Substitutions in a nanobody against molybdopterin synthase

Target, the molybdopterin synthase catalytic subunit from Gammaproteobacteria: MSSQIIDCHFEPYQLLNEHQQTLQAGSFGACACFVGSMRDFNDNASVSGMQLEHYPQMTAHYLDKLEQQARQQWPLLDCLIVHRVGAIAPNDPIVLIGCWSAHRRAALEACAWLIEELKQRAPFWKKETRPDGERWVESNTDGH

Starting nanobody binder, numbered sequentially rather than by an antibody scheme: EVQLVESGGGLVQAGGSLRLSCVASGITISGDDLAWYRQPPGNERDWVATIMGEELFYADSVKGRFTVSRDNAKNTLYLQMNSLEPEDTATYYCWDMDRGIWGQGTLVTVSS

Predicted structure:
């Protein structure tokens, strides 16, 4: 199990490279990765930060199950999920996914599946901070 | 076939209550980790509540108002929603974490 939840800044590309060095040389033919970061703008308003909250035992269990499900569906050599929580600033990385496999299709498909699963199911909740105070972020999709 | 089916949604006045059900077929959900999510109109899907073993977890926005439970004999997950607010308006989905499957969703509309 290589899934992690962290509460501080991390360097996703350095972490990805360090993890890859733990794999047997020559064992994989592909790595697919995704890095999700916080945007500094939402709904035409500046966003200066956000707070992600979680229950540590629940979220750790969730990520472990998600990794297991990916390994059951694709012939992955390895899978890495790192998700940040707590206080997050614009441009900070939030999530890193890495998938290694012998051939490109498994890595790409598993990575894409993991991205969508985390987007849809990550059990976090958030409040965004804007320059003039804390604001609930509203969607303006009801109008064109 | 394996599926989860939500029911119990509808239109309710603010301050009212609803009980949502999620009935599983083709699988037994006894022992599975299960959750409720909701998607407000035009917004992302948000986590609501999780039942994991005997432990219950709630998002801050619903804590004290919503209760998640399960009835293993009926193969059903429940969400009791009290003191409903207009901000609770959403399509509610159940999720079986162990099997990676979602229900179709049930719409809850809370009017003031």

Every structure and every effect on binding described here comes from computation, not experiment.

1. Is changing binder methionine 52 to isoleucine and methionine 97 to glutamine expected to tighten or loosen binding relative to the baseline, initially the starting design? Met52, in CDR2, contacts target Met58 and His61. Met97, in CDR3, lies against target Tyr62 and Lys65, with a backbone hydrogen bond to target Gln69. Result: Predicted binding is looser. The mutant cannot be placed reliably on the target, and neither substitution can be blamed alone.

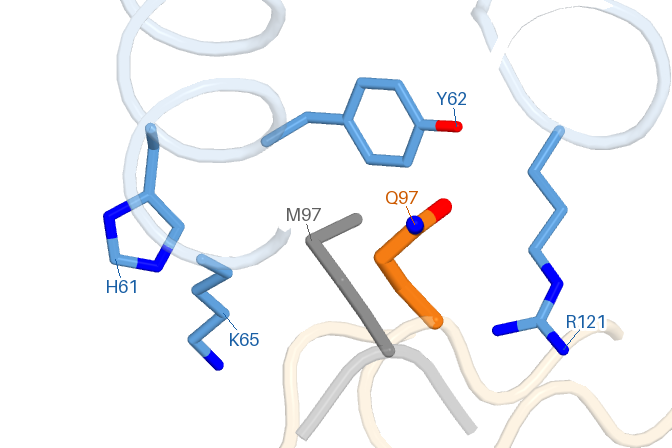
Methionine 97 to glutamine, with the old side chain gray, the new one orange, and target His61, Tyr62, Lys65 and Arg121 blue. Each close-up shows one of several predicted models, with close polar atoms joined by dashes; the discussion ignores those that don't recur across predictions.

2. Is aspartate 98 to threonine expected to make a better or a worse binder? Asp98, in CDR3, forms a salt bridge with target Lys65. Result: A worse binder is predicted. No dependable structure emerges, but losing the charge pair is a plausible cause.

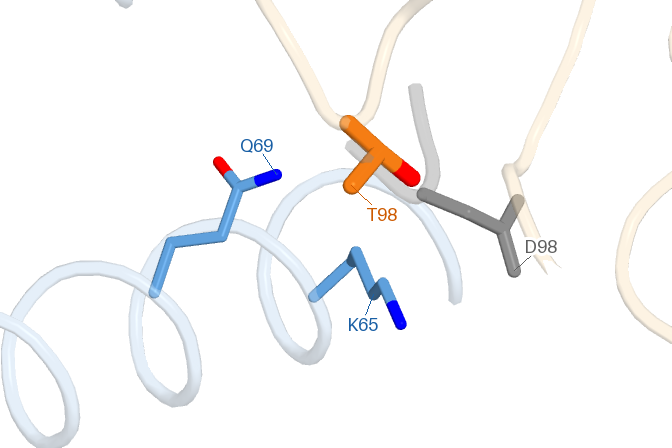
Aspartate 98 to threonine, with target Lys65 and Gln69.

3. How would you rate threonine 50 to arginine with phenylalanine 57 to aspartate? Both CDR2 residues touch target Met58, and Phe57 also meets target Tyr55. Result: Very harmful to predicted binding. The mutant's placement is uncertain. Charged groups probably suit this hydrophobic patch poorly, though their separate effects are unknown.

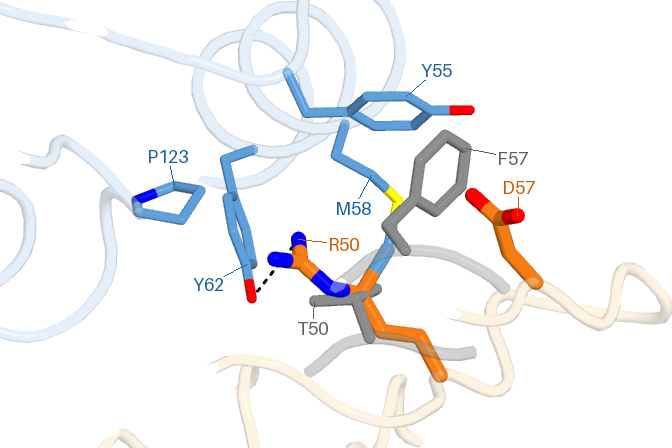
Threonine 50 to arginine and phenylalanine 57 to aspartate, with target Tyr55, Met58, Tyr62 and Pro123.

4. Is a mutant with phenylalanine 57 to tyrosine and tyrosine 58 to glutamate predicted to bind better or worse than the baseline? Binder Phe57 rests against target Tyr55 and Met58, while binder Tyr58 hydrogen-bonds through its backbone to target Tyr55. Result: Neither; predicted binding is about the same, and the baseline stays. The contacts persist, probably because position 57 keeps its aromatic ring and position 58 relies on its main chain.

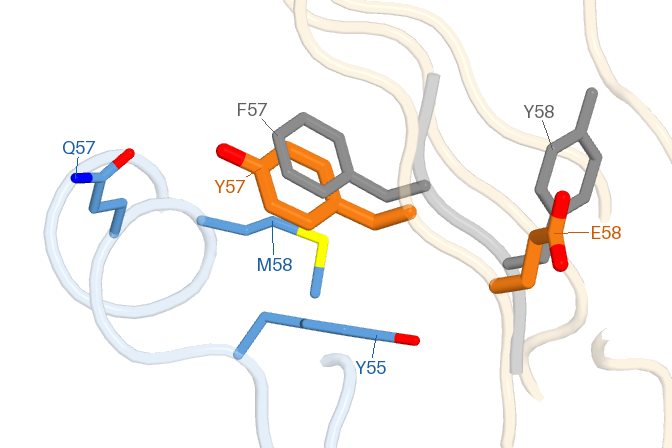
Phenylalanine 57 to tyrosine and tyrosine 58 to glutamate, with target Tyr55, Gln57 and Met58.

5. Does phenylalanine 57 to tyrosine with alanine 59 to glutamine improve modelled recognition of the target? Binder Phe57 contacts target Tyr55 and Met58; its CDR2 neighbor Ala59 has no consistent partner. Result: Yes, predicted recognition improves, and this mutant becomes the baseline. Tyr57 keeps the ring's contacts, and Gln59 reaches target Trp125. That added packing may explain the gain, although Gln59 is not tested alone.

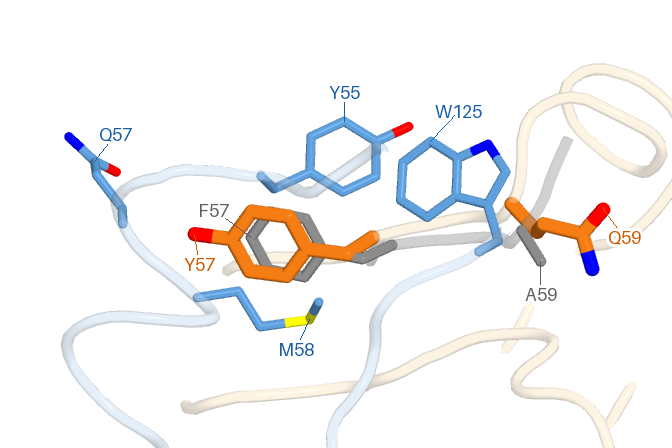
Phenylalanine 57 to tyrosine and alanine 59 to glutamine, with target Tyr55, Gln57, Met58 and Trp125.

6. Would tyrosine 58 to phenylalanine be expected to raise or lower binding? Binder Tyr58 makes a backbone hydrogen bond to target Tyr55. Result: Neither; predicted binding is essentially unchanged, and the baseline keeps Tyr58. Phe58 makes the same bond, suggesting that the hydroxyl contributes little.

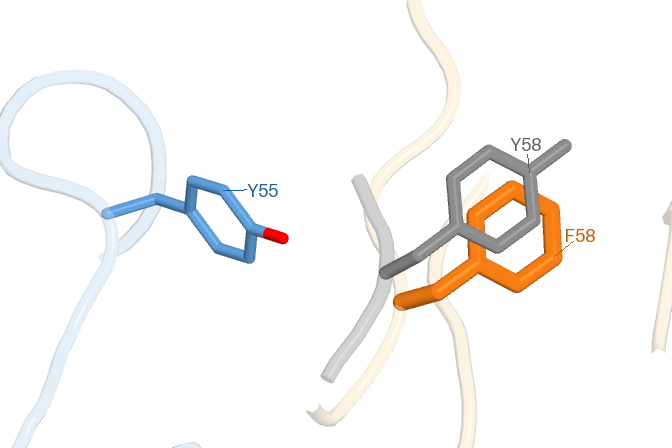
Tyrosine 58 to phenylalanine, with target Tyr55.

7. Is aspartate 33 to asparagine expected to make the nanobody bind more tightly or more loosely? Asp33, in CDR1, hydrogen-bonds to target His61. Result: More loosely, by prediction. Asn33 retains that bond, so the contacts do not explain the drop. Negative charge somewhere in this loop may help, given the nearby target Lys65.

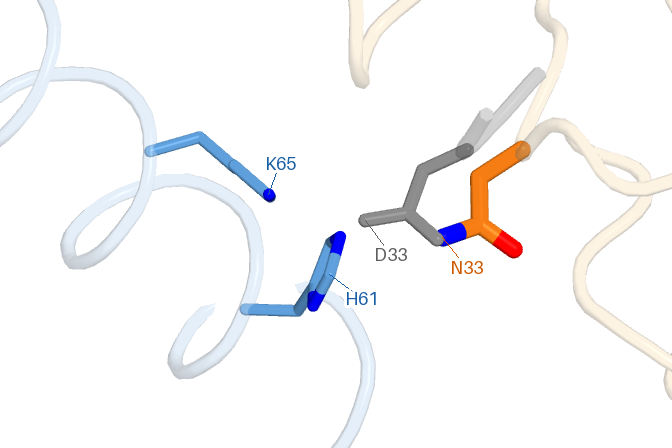
Aspartate 33 to asparagine, with target His61 and Lys65.

8. Is tyrosine 57 to arginine expected to give a better or a worse binder? Binder Tyr57 sits against target Tyr55 and Met58. Result: A far worse binder is predicted. No reliable bound arrangement is found. A flexible, charged side chain is probably a poor replacement for a ring on this nonpolar surface.

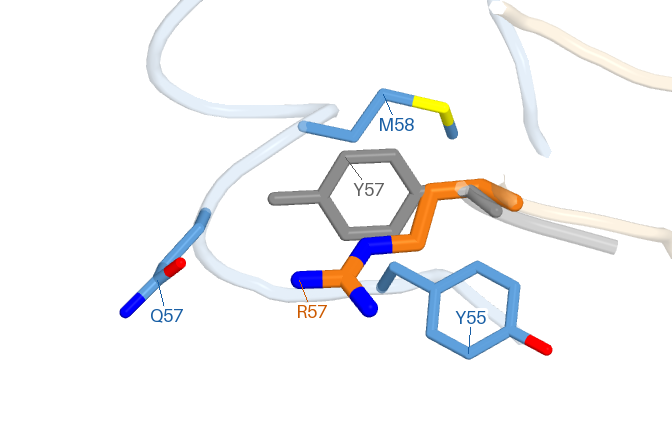
Tyrosine 57 to arginine, with target Tyr55, Gln57 and Met58.

9. How would you rate glutamine 59 to valine? Binder Gln59 leans on target Trp125. Result: Neutral for predicted binding, so Gln59 stays. Val59 touches the same tryptophan, which suggests that packing matters more here than the amide group.

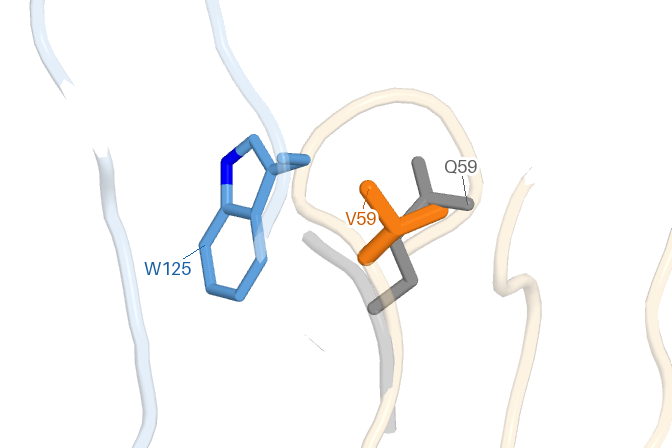
Glutamine 59 to valine, with target Trp125.

10. Is the tryptophan 95 to aspartate mutant expected to bind better or worse than the baseline? Trp95, in CDR3, contacts target Tyr62 and Arg121. Result: Better; predicted binding improves, and Asp95 joins the baseline. It gives up the Tyr62 contact but stays against target Arg121 and forms a salt bridge with it. The backbone of binder Gly100 also gains a hydrogen bond to that arginine. Pairing the positive charge appears to be worth more than the lost bulk.

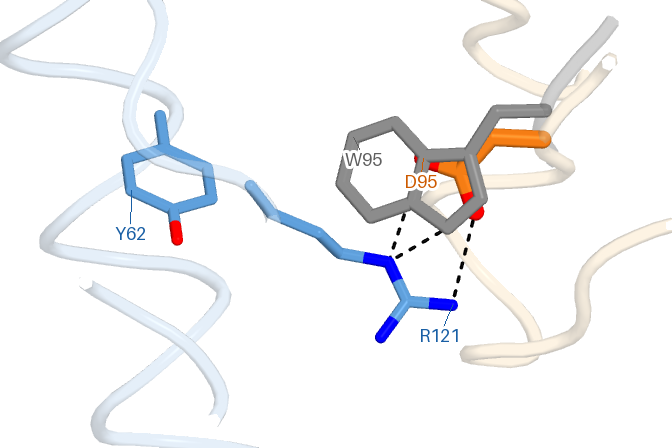
Tryptophan 95 to aspartate, with target Tyr62 and Arg121.

11. Does aspartate 33 to histidine with tyrosine 58 to leucine improve computed recognition? In this baseline, binder Asp33 hydrogen-bonds to target His61 and forms a salt bridge with target Lys65. Binder Tyr58 bonds through its backbone to target Tyr55. Result: No, predicted recognition worsens. Leu58 keeps the backbone bond, and His33 both touches and hydrogen-bonds to target His61. The salt bridge disappears without replacement, which may account for the decline.

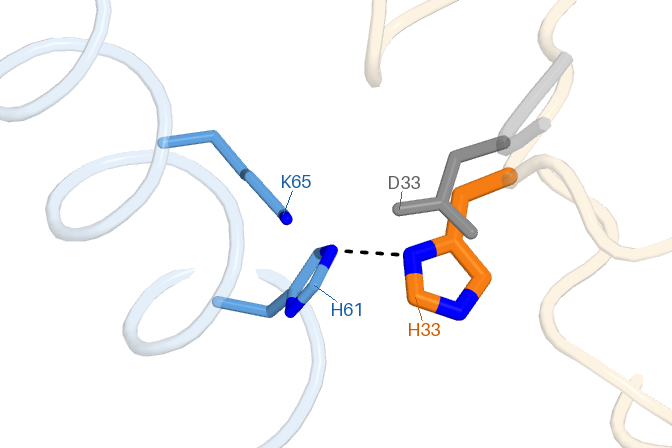
Aspartate 33 to histidine, with target His61 and Lys65.

12. Would isoleucine 29 to leucine with aspartate 33 to tyrosine be expected to raise or lower binding? In CDR1, Ile29 has no lasting target contact, while Asp33 bonds to target His61 and Lys65. Result: The pair is predicted to raise it, and both substitutions enter the baseline. Leu29 still has no regular partner, while Tyr33 lies against target Tyr62 and Lys65. Binder Asp32 now touches and hydrogen-bonds to target His61 and takes over the salt bridge to target Lys65, though binder Gly100 loses its bond to target Arg121. The loop seems to gain aromatic packing while preserving its charge pair, but neither substitution is tested alone.

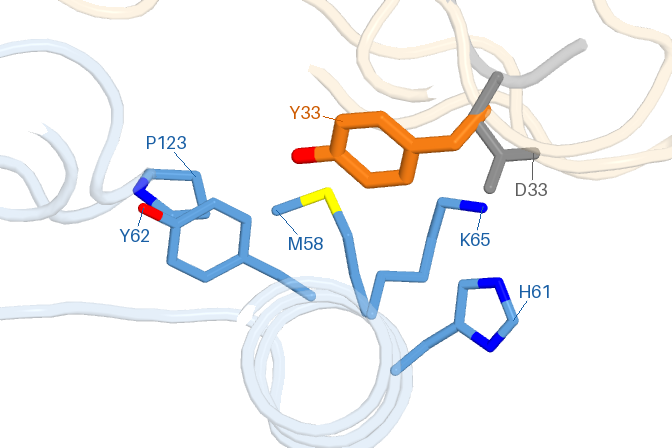
Aspartate 33 to tyrosine, with target Met58, His61, Tyr62, Lys65 and Pro123.

13. Is tyrosine 57 to tryptophan with glycine 100 to tyrosine expected to tighten or loosen binding? Binder Tyr57 contacts target Tyr55 and Met58; Gly100, in CDR3, only grazes target Arg121. Result: Predicted binding loosens. Trp57 keeps the old contacts and adds target Gln57, while Tyr100 reaches target Trp113. These added contacts do not explain the loss; the larger rings may fit awkwardly, or the loop may need glycine's flexibility.

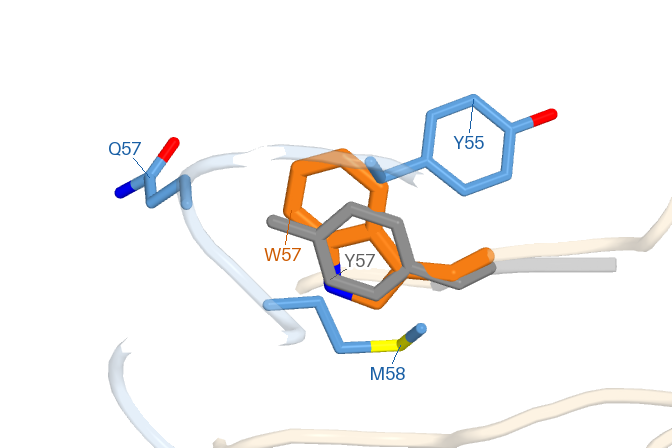
Tyrosine 57 to tryptophan, with target Tyr55, Gln57 and Met58.

14. Is glutamate 55 to asparagine with methionine 97 to glutamine expected to make a better or a worse binder? Glu55, in CDR2, just brushes target Gln57. Binder Met97 nestles among target Tyr62, Lys65, Leu66 and Gln69, with a backbone hydrogen bond to the last. Result: A worse binder is predicted. Asn55 remains peripheral. Gln97 keeps the backbone bond and adds a hydrogen bond to the main chain of target Tyr62, but no longer packs against target Leu66 or Gln69. Binder Tyr33 also trades target Lys65 for Met58. Reduced hydrophobic packing is a plausible cause, although Asn55 may contribute.

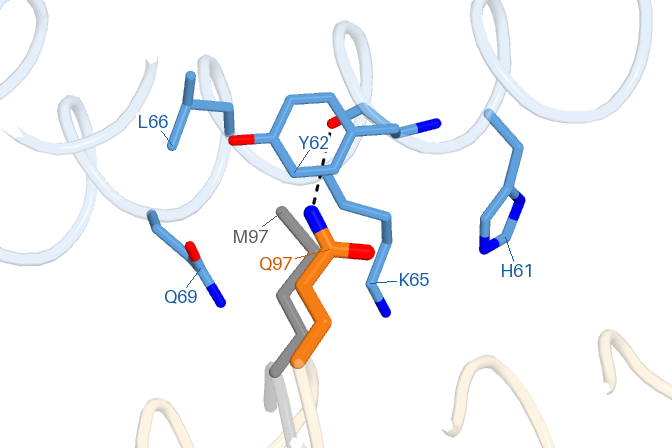
Methionine 97 to glutamine, with target His61, Tyr62, Lys65, Leu66 and Gln69.

15. How would you rate aspartate 95 to glutamine? Binder Asp95 lies against target Arg121 in a salt bridge. Result: Very harmful to predicted binding. Gln95 hardly reaches the arginine, and binder Asp32 loses its bonds to target His61 and Lys65, while binder Tyr33 and Asp98 pick up contacts with that histidine. The charge pair at position 95 probably helps hold the wider interface in register.

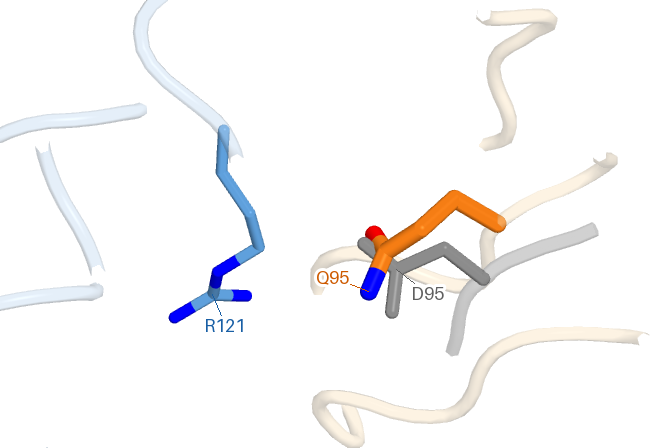
Aspartate 95 to glutamine, with target Arg121.

16. Is a mutant with aspartate 32 to serine and tyrosine 57 to tryptophan predicted to bind better or worse? Binder Asp32 hydrogen-bonds to target His61 and pairs with target Lys65; binder Tyr57 contacts target Tyr55 and Met58. Result: Much worse; predicted binding drops sharply. Ser32 has no stable partner, and Trp57 again adds target Gln57. Binder Tyr33 and Met97 lose target Lys65, and binder Met52 loses target Met58, although binder Gly100 regains its bond to target Arg121. Removing the carboxylate may unsettle neighboring contacts, but the tryptophan could share the blame.

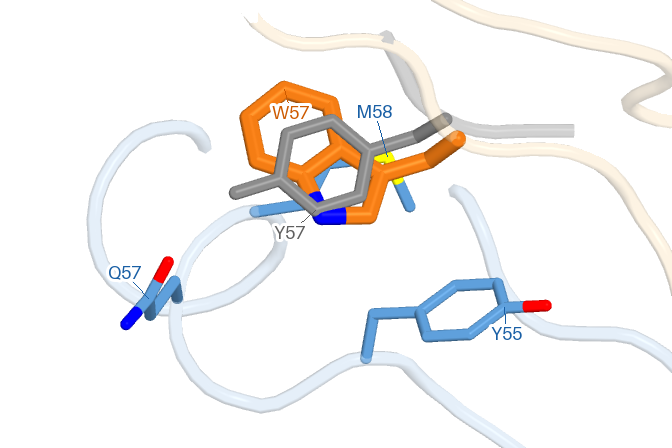
Tyrosine 57 to tryptophan, with target Tyr55, Gln57 and Met58.

17. Does glutamine 59 to histidine with aspartate 98 to asparagine improve modelled recognition? Binder Gln59 touches target Trp125, and binder Asp98 forms a salt bridge with target Lys65. Result: No, predicted recognition worsens. His59 meets target Trp125 and Trp136, while Asn98 holds the lysine by only a hydrogen bond. Among other shifts, binder Asp60 loses its hydrogen bond to target Trp125. The missing charge is a plausible cause, as in mutant 2, but His59 may also matter.

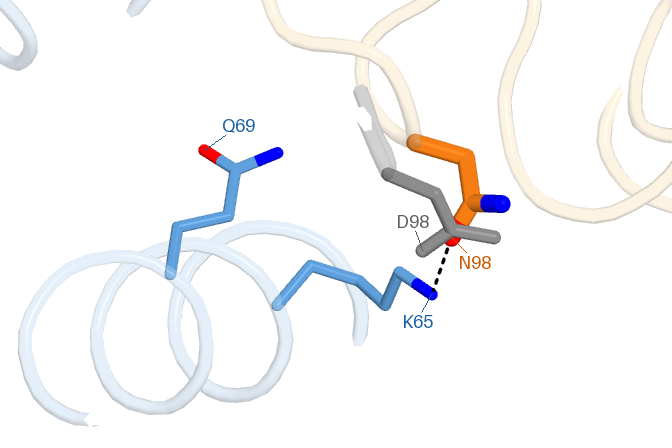
Aspartate 98 to asparagine, with target Lys65 and Gln69.

18. Would tyrosine 57 to phenylalanine be expected to raise or lower binding? Binder Tyr57 rests on target Tyr55 and Met58. Result: Neither; predicted binding is comparable, and Tyr57 stays. Phe57 makes the same contacts, so the hydroxyl seems dispensable. This also points to Gln59 as the likelier source of the gain in mutant 5.

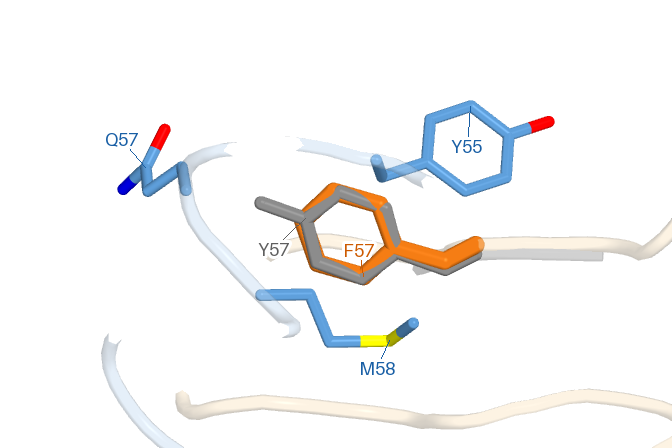
Tyrosine 57 to phenylalanine, with target Tyr55, Gln57 and Met58.

The best design overall is mutant 12, which carries isoleucine 29 to leucine, aspartate 33 to tyrosine, phenylalanine 57 to tyrosine, alanine 59 to glutamine and tryptophan 95 to aspartate. It is predicted to bind far better than the starting design, and its interface is modelled with confidence.

Its sequence: EVQLVESGGGLVQAGGSLRLSCVASGITLSGDYLAWYRQPPGNERDWVATIMGEELYYQDSVKGRFTVSRDNAKNTLYLQMNSLEPEDTATYYCDDMDRGIWGQGTLVTVSS

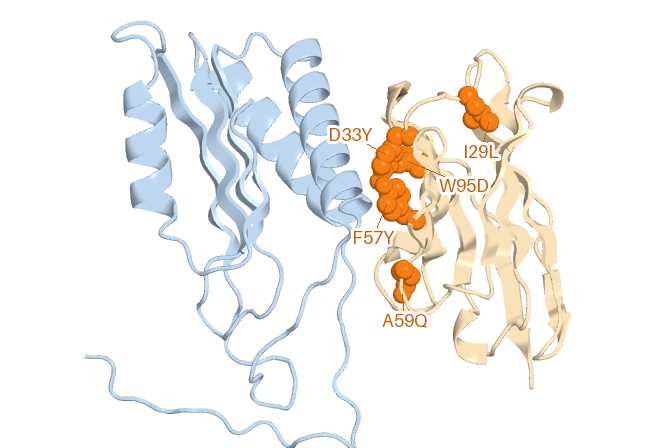
The whole final complex, with the target pale blue, the binder pale orange and side chains that differ from the start as orange spheres.

Against this target, the predictions favor acidic binder residues facing the basic side chains on its helices: Asp95 for target Arg121, and Asp32 and Asp98 for target Lys65, with Asp32 also bonding to target His61. They favor packing around these charge pairs, from binder Met97 and from Tyr33 when Asp32 supplies the CDR1 salt bridge.

Target Tyr55 and Met58 are best matched by phenylalanine or tyrosine at binder position 57, alongside binder Thr50 and Met52. Glutamine or valine at binder position 59 covers target Trp125. Binder position 58 acts through its backbone and accepts tyrosine, phenylalanine or glutamate. The binder's framework residues Tyr37, Trp47, Asp60, Lys63 and Trp102 also make contacts, but are untested.

The predictions argue against removing a salt bridge without replacing it, or putting a charge at binder position 57. Tryptophan at 57 and glutamine at 97 also look unfavorable, though each appears only alongside other substitutions.